The target is a pectinesterase inhibitor domain-containing protein from Eutrema salsugineum.

Target sequence: MTFPMMIKVVLLSLLVLSNGADLYDRIKGECSLTDYQNTCLKCLASDPNSIYADHVGFVQIVIHCLESQLQNLTNNVTSISSRKNESVAIKKVLGDCNRGFSIAKSQLYEIKHSVIIRSYKKASGLVNTTLSYPLTCRDNLQKLNFKESPEVYDDISVYAQLSSVARTMIKRLEHFI

Starting minibinder sequence: DDDDDALTPHQRAAAYAFLDILLDMARNDDQKREFVRAMREVLDELAETDPALRDAVLRIFREVLDDNGVDFDEYFGRR

The two are predicted to dock like this:
Amino acid sequence: MTFPMMIKVVLLSLLVLSNGADLYDRIKGECSLTDYQNTCLKCLASDPNSIYADHVGFVQIVIHCLESQLQNLTNNVTSISSRKNESVAIKKVLGDCNRGFSIAKSQLYEIKHSVIIRSYKKASGLVNTTLSYPLTCRDNLQKLNFKESPEVYDDISVYAQLSSVARTMIKRLEHFI
Amino acid sequence: DDDDDALTPHQRAAAYAFLDILLDMARNDDQKREFVRAMREVLDELAETDPALRDAVLRIFREVLDDNGVDFDEYFGRR
């Protein structure tokens, strides 16, 4: 589903269906317990599956936002790496970043499965472990004083915020009756 | 006017907040144009099924755009 089509489906659901205010109250409530309420709200508001999601459904939506963020990071890093005037050292780090993003994407699949089978401590731990790949990319770019595309750092920061949101929501599932 | 509003104050506040969030997700002017275009299509559909609701939603949408510095008429052009 494309960005414009996704917006239309969410807008029609919010504005045409009588439960649009209830949906907003529900996602605000889910996000109010997180350290990154705005990032949480943007993630849940952008996904039409939020309309009927329970707590597990909201966790799966956040994991999908993490997957999308890794794809954005991969696309940005690939675009930068293809530029003619990038140094050899920066191109090497960007290549390493993309390899790490690929591994992280595979681990996000494992996190989704762990949530489905109710292995919430494993899922929470994997969220933290998976975060190491974007953070290592950030650290290595910082060591080279990479400043050409601040969007890469911003996208990694959003990934870290979404990881915190996911961890908070998964921990709530451990205590949810 | 307020007596004839299709939305309660709570519904209006939720709609404003949700539209504000969705607009804030747009990274550039092209995505803002896509947002406005998608909203125009929604309003056209509402005009056929619930014109009073369409008018209420349109007022909120204009407020969101105005508050975010987006010129409704510039982006809402006929295409």
């Amino acid at each position: 589903m494309t960005f414009p089509m996704m917006i239309k489906v969410v807008l029609l659901s919010l504005l045409v269906l009588s439960n649009g205010a209830d949906l907003y109250d529900r996602i605000k409530g889910e996000c109010s317990l997180t350290d990154y309420q705005n990032t949480c709200l943007k993630c849940l508001a952008s996904d039409p599956n939020s309309i009927y999601a329970d707590h597990v459904g909201f966790v799966q939506i956040v994991i999908h936002c993490l997957e999308s963020q890794l794809q954005n990071l991969t696309n940005n890093v690939t675009s930068i790496s293809s530029r003619k005037n990038e140094s050899v050292a920066i191109k090497k780090v960007l290549g390493d970043c993309n390899r790490g993003f690929s591994i992280a994407k595979s681990q996000l699949y494992e996190i989704k499965h762990s949530v489905i089978i109710r292995s919430y401590k494993k899922a929470s731990g994997l969220v933290n472990t998976t975060l190491s790949y974007p953070l290592t990319c950030r650290d290595n770019l910082q060591k080279l004083n990479f400043k050409e595309s601040p969007e890469v750092y911003d996208d990694i920061s959003v990934y870290a915020q979404l990881s915190s949101v996911a961890r908070t929501m998964i921990k709530r599932l451990e205590h949810f009756i | 006017d307020d007596d004839d509003d299709a939305l309660t104050p709570h519904q209006r506040a939720a709609a404003y907040a949700f539209l504000d969030i969705l607009l804030d997700m747009a990274r550039n002017d092209d995505q803002k144009r896509e947002f406005v275009r998608a909203m125009r299509e929604v309003l056209d559909e509402l005009a056929e099924t619930d014109p009073a609701l369409r008018d209420a939603v349109l007022r909120i949408f204009r407020e969101v755009l105005d508050d975010n510095g987006v010129d409704f008429d510039e982006y809402f052009g006929r295409r």

Every structure described here, and every gain, loss or lack of change in binding, is computed rather than measured.

The first replacement, His10Val, weakens predicted affinity for the target. It exchanges a polar ring in the binder's first helix for a small, branched hydrocarbon. Neither version can be placed reliably on the target, so no contacts explain the loss. The starting design remains the running best.

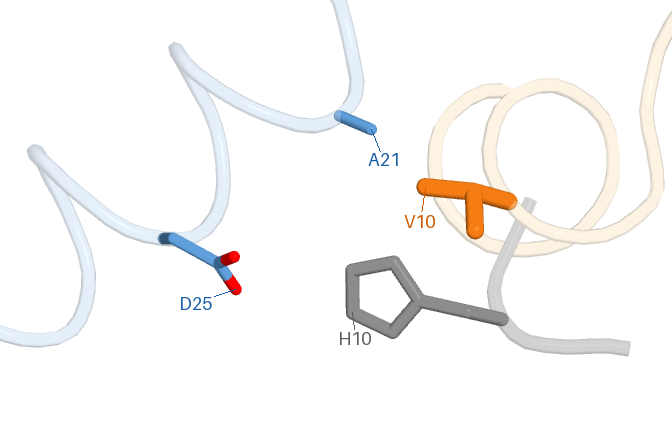
His10Val is shown with target Ala21 and Asp25, with the old side chain gray, the new one orange and target residues blue. Here and below, any dashes link polar atoms that lie close in one sampled model; a bond that most other predictions lack is treated as absent in the text.

Val57Phe, when placed in the running best, leaves predicted binding about where it was. The complex is as uncertain with an aromatic ring at this third-helix position as with the smaller valine, and the replacement is not kept.

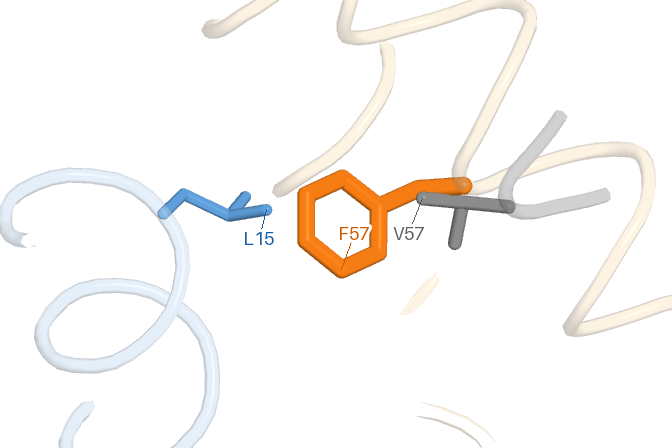
Val57Phe is shown with target Leu15.

The Phe18Met variant is assessed next, and its predicted binding is stronger than that of the running best. A well-defined complex now emerges, in which Met18, on the binder's first helix, rests against target Val10, Leu23, Tyr24 and Ala45. A flexible methionine plausibly conforms to this largely nonpolar surface better than a rigid ring can. Met18 is carried forward.

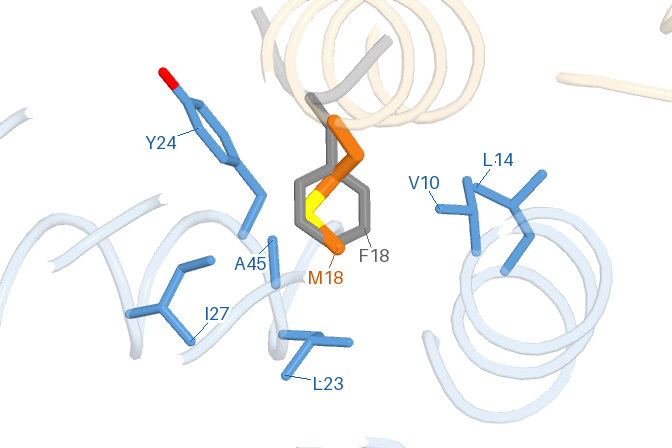
Phe18Met is shown among target Val10, Leu14, Leu23, Tyr24, Ile27 and Ala45.

If Ala14Leu is engineered into this binder, the target is expected to find it a far looser partner. Binder Ala14, a helical turn from Met18, only grazes target Tyr24, and with leucine there the complex is no longer well defined. A light contact need not mean spare room: the larger side chain probably crowds the target. Alanine stays.

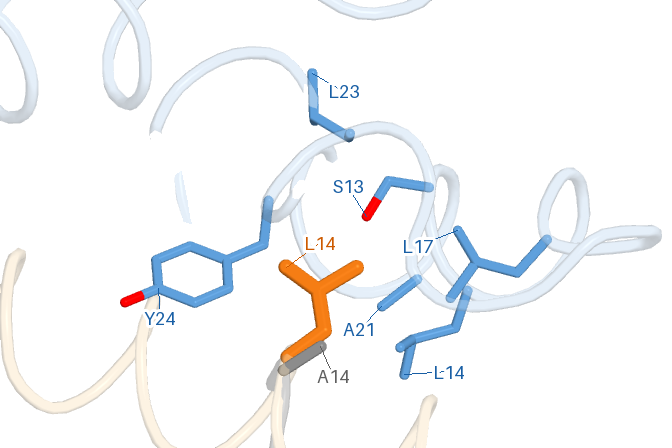
Ala14Leu is laid onto the earlier pose, with target Leu14, Leu17, Ala21, Leu23 and Tyr24.

Here Leu7Phe and Met39Leu together keep predicted binding roughly steady. Binder position 7, in a loop, lies against target Leu14 with either side chain. In the second helix, Leu39 meets target Ile7 more fully than methionine did. Binder Leu22 gains target Ile7 but loses Ser46, while binder Leu19 parts from target Val10. The exchanges appear to balance, and neither replacement is kept.

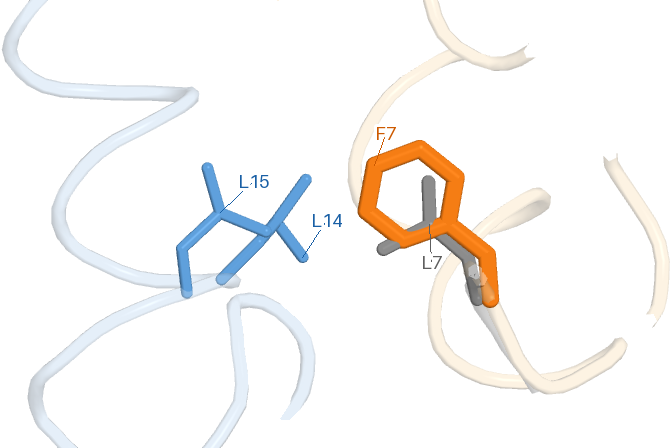
Leu7Phe is shown with target Leu14 and Leu15.

As for Met39Ala, it leaves computed affinity essentially as is. The methionine skims target Ile7, and the alanine skims target Leu11. The binder shifts, and its Leu7 and Gln11 let go of target Leu14. The long side chain at position 39 seems dispensable, but removing it brings no clear advantage in this step, so the running best is unchanged.

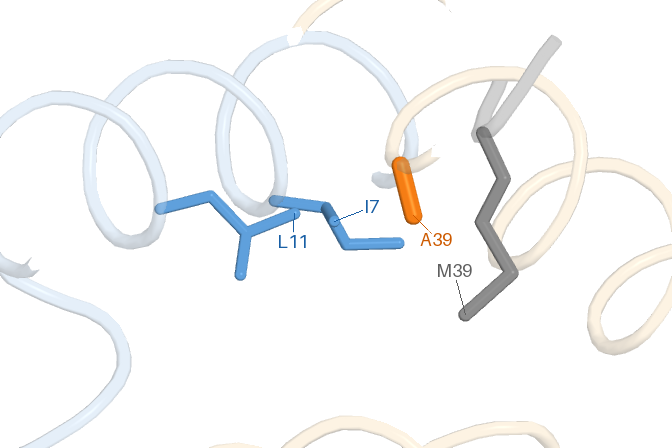
Met39Ala is shown with target Ile7 and Leu11.

Glu34Trp, placed in the second helix of the running best, leaves modelled binding much where it was. Glutamate lies against target Phe3, and the broader tryptophan covers Pro4 as well. As the binder resettles, its Met18, Gln31 and Met39 pick up target Leu14, Phe3 and Leu11, respectively, but its Leu7 and Gln11 lose target Leu14. Those losses may cancel the added packing, and Glu34 is retained.

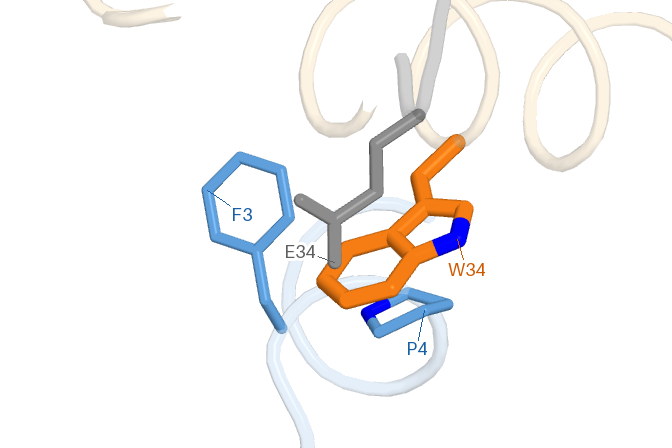
Glu34Trp is shown with target Phe3 and Pro4.

For the Phe35Arg variant, predicted binding is far weaker than that of the running best. Phe35, in the binder's second helix, presses against target Phe3 and Ile7, whereas the arginine variant has no dependable placement. The likely cause is the substitution of a charged, strongly hydrated group for a ring well matched to two hydrophobic neighbors. Phe35 stays.

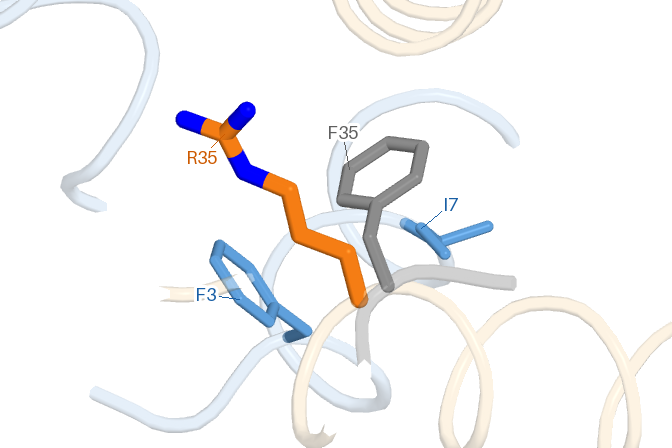
Phe35Arg is overlaid on the earlier pose, with target Phe3 and Ile7.

If Gln11Pro and Leu19Arg are built into the first helix, the binder is predicted to become a far looser partner. Its Gln11 touches target Leu14 and hydrogen-bonds to that residue's backbone, while its Leu19 meets target Ile7 and Val10. The variant yields no reliable complex. Proline could distort the helix and arginine could force a charge against nonpolar surface, but their effects cannot be separated. Both are dropped.

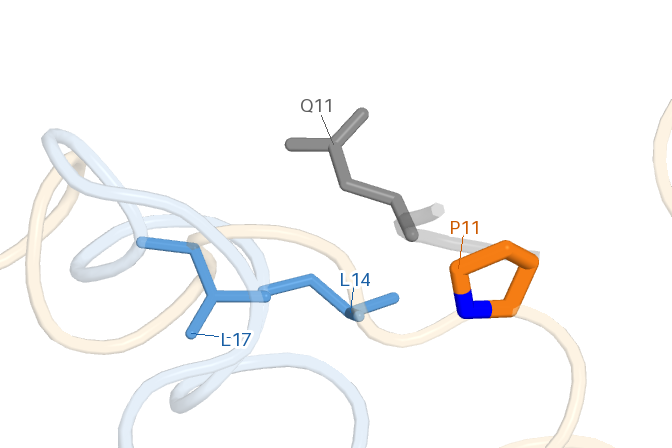
Gln11Pro is laid onto the earlier pose, with target Leu14 and Leu17.

Here Leu7Met holds computed binding about level. The loop residue trades target Leu14 for Leu15. Binder Ala14 comes against target Leu14, while binder Gln11 and Ala15 cease to pack there. This looks like a redistribution of similar contacts, and the running best keeps Leu7.

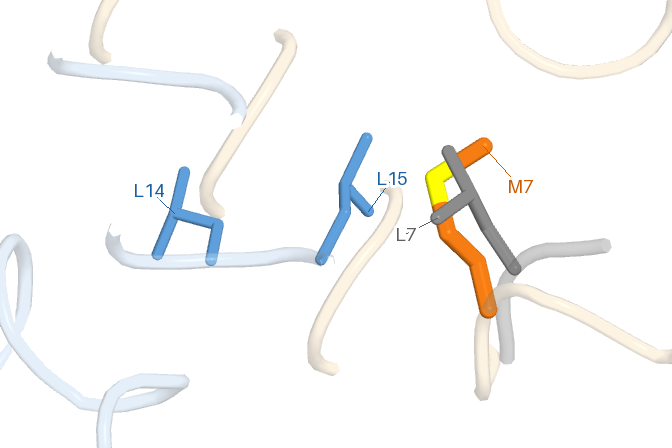
Leu7Met is shown with target Leu14 and Leu15.

The replacement Ala15Ile improves predicted affinity for the target. Alanine at this first-helix position contacts target Leu14, whereas isoleucine engages target Leu15 and the binder shifts. Its Met18 now reaches target Leu14 and its Leu22 adds target Ile7 and Val10, although its Leu7 and Gln11 lose their hold on target Leu14, hydrogen bond included. Better hydrophobic packing along the helix probably outweighs that cost. Ile15 joins Met18 in the running best.

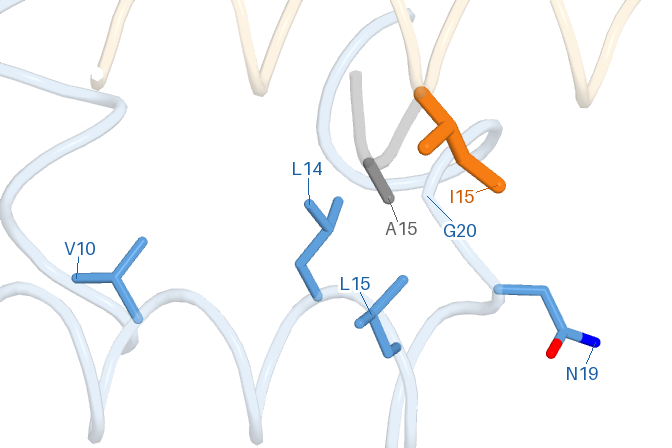
Ala15Ile is shown with target Val10, Leu14, Leu15, Asn19 and Gly20.

Leu22Val and Glu41Arg, when placed in the running best, shift predicted binding sharply for the worse. Binder Leu22, in the first helix, nestles among target Ile7, Val10, Leu11 and Ala45, and binder Glu41, in the second, forms a salt bridge with target Lys8. With both replaced, the binding mode is uncertain. Valine may fall short of the hydrophobic cluster, and arginine may repel the lysine. Either could account for the loss, and neither is kept.

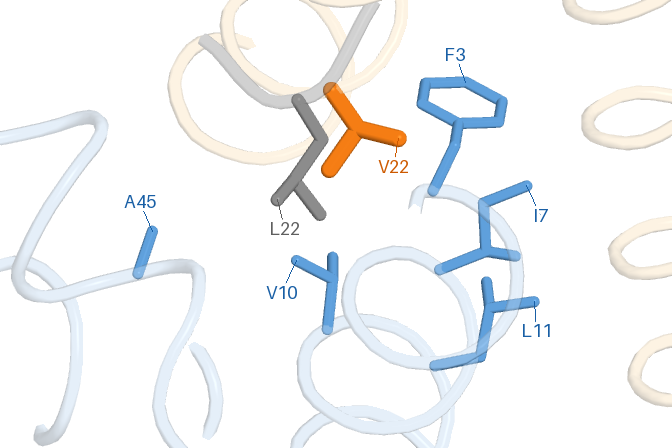
Leu22Val is shown with target Phe3, Ile7, Val10, Leu11 and Ala45.

It is the Ile15Lys variant that is assessed in this step, and its modelled binding is weaker than that of the running best. Lysine preserves the contact with target Leu15 and adds a hydrogen bond to the backbone of target Leu14. Binder Glu34, Phe35 and Met39 gain contacts, but binder Leu22 and Val42 lose target Leu11, and binder Ala38 loses target Ile7. The hydrogen bond apparently does not pay for the altered packing and a charge beside leucines. Ile15 stays.

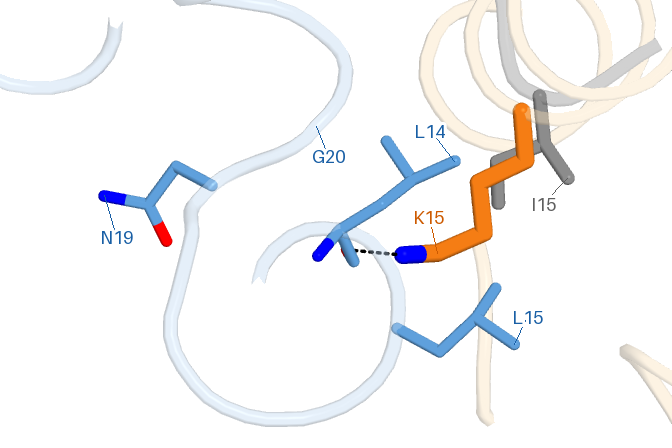
Ile15Lys is shown with target Leu14, Leu15, Asn19 and Gly20.

If Ile15Val and Ala38Arg are introduced together, the target is expected to find the binder a much looser partner. Binder Ile15 leans on target Leu15, and binder Ala38, in the second helix, fits against target Ile7 and Lys8. No trustworthy arrangement is found for the variant. Valine removes only a carbon, while arginine brings bulk and positive charge next to a lysine. Arginine is thus the likelier cause, though the step does not isolate it. Both are discarded.

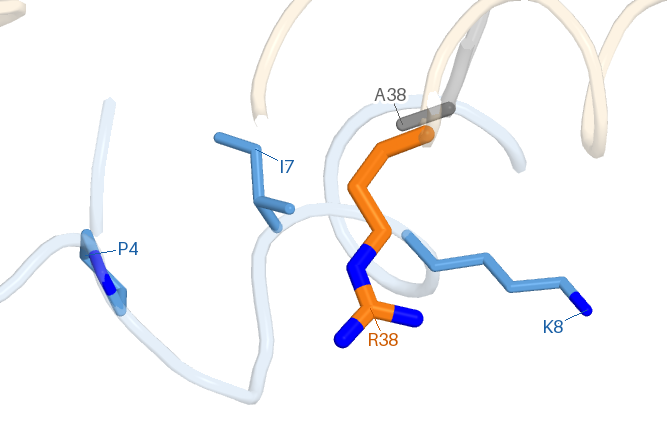
Ala38Arg is shown with target Pro4, Ile7 and Lys8.

Here Ile21Gln and Val42Ala greatly lower predicted binding. On the binder's first helix, Ile21 contacts target Tyr24, Leu41 and Lys42; on its second, Val42 contacts target Lys8, Leu11 and Leu12. Making one polar and shortening the other leaves the complex ill defined, presumably through lost hydrophobic packing at one or both sites. The running best is unchanged.

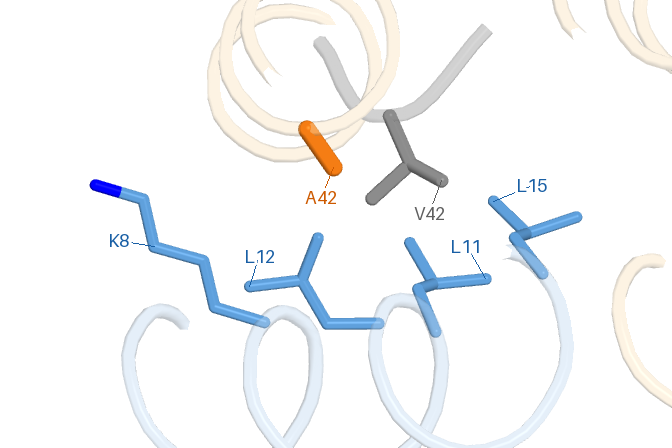
Val42Ala is shown with target Lys8, Leu11, Leu12 and Leu15.

As for Gln31Arg with Met39Ala, this second-helix pair greatly improves predicted affinity. Binder Arg31 lies against target Phe3, as glutamine did, while binder Ala39 only brushes target Ile7 and Leu11, where methionine sat firmly on Leu11. Elsewhere, binder Leu19 gains target Leu11, and binder Ala26 and Glu34 gain target Phe3. The small alanine may let the helices settle, and arginine's long side chain may suit the aromatic ring. Met39Ala alone was neutral, but before Ile15 was present, so neither replacement can take sole credit. Both are carried forward.

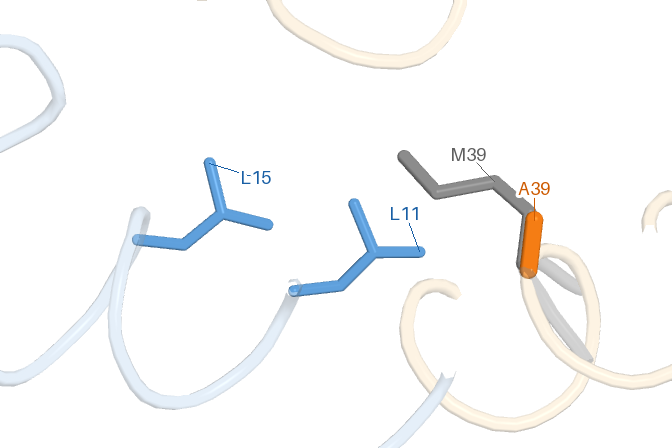
Met39Ala is shown with target Leu11 and Leu15.

Met25Val, when placed in the running best, shifts computed binding steeply downward. Methionine, at the end of the binder's first helix, spans target Met6 and Lys42. Valine keeps Lys42 but touches target Ser46 instead of Met6. Binder Met18 gains target Ile27, yet binder Gln11 loses a hydrogen bond to the backbone of target Asn19, and binder Ile15 and Leu19 lose target Gly20 and Leu11, respectively. The shorter, branched side chain may alter how the whole helix sits. Met25 is retained.

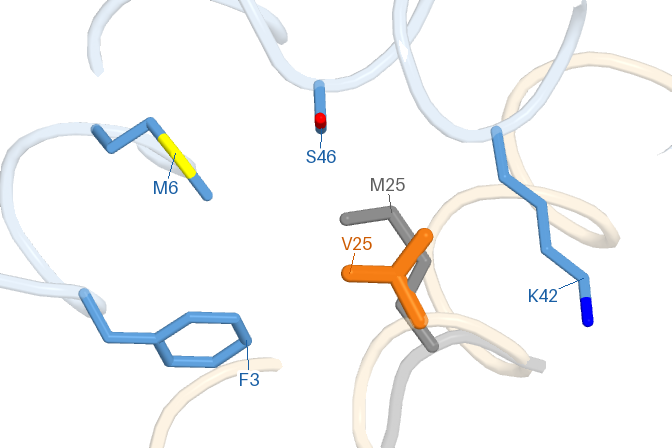
Met25Val is shown with target Phe3, Met6, Lys42 and Ser46.

The best design overall carries Ala15Ile, Phe18Met, Gln31Arg and Met39Ala. It is predicted to bind far better than the starting design, through a confidently modelled interface.

Final sequence: DDDDDALTPHQRAAIYAMLDILLDMARNDDRKREFVRAAREVLDELAETDPALRDAVLRIFREVLDDNGVDFDEYFGRR

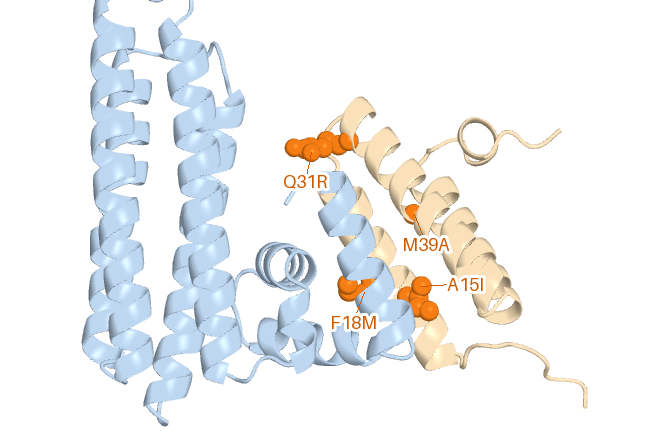
The final complex is shown with the target pale blue, the binder pale orange and the side chains that differ from the start as orange spheres.

The predictions favor a binder that lays two helices along the target's hydrophobic stretch from Phe3 to Leu15, with the first also reaching target Tyr24 and Lys42. Single replacements give the clearest guidance on the binder: flexible methionines at 18 and 25, a sizeable aliphatic residue such as isoleucine at 15, a nonpolar ring at 35 and a small side chain at 14. Contacts and paired replacements suggest, less firmly, keeping binder Leu19, Ile21, Leu22 and Val42 hydrophobic and at full size, and Ala38 small. Binder Arg31 and Ala39 are favored as a pair.

Polar contacts border this core in the model. Binder His10 hydrogen-bonds to target Asp25 and binder Gln11 to the backbone of target Asn19, while binder Asp24 and Glu41 form salt bridges with target Lys42 and Lys8, respectively.

The predictions argue against positive charge at binder positions 15 and 35, added bulk at 14 and a shorter side chain at 25. Arginine facing target Lys8 and proline in the binder's first helix are also suspect. Larger aromatic residues at binder positions 7, 34 and 57 bring no evident benefit in the designs that carry them, so the fit of the hydrophobic face appears to matter more than sheer side-chain size.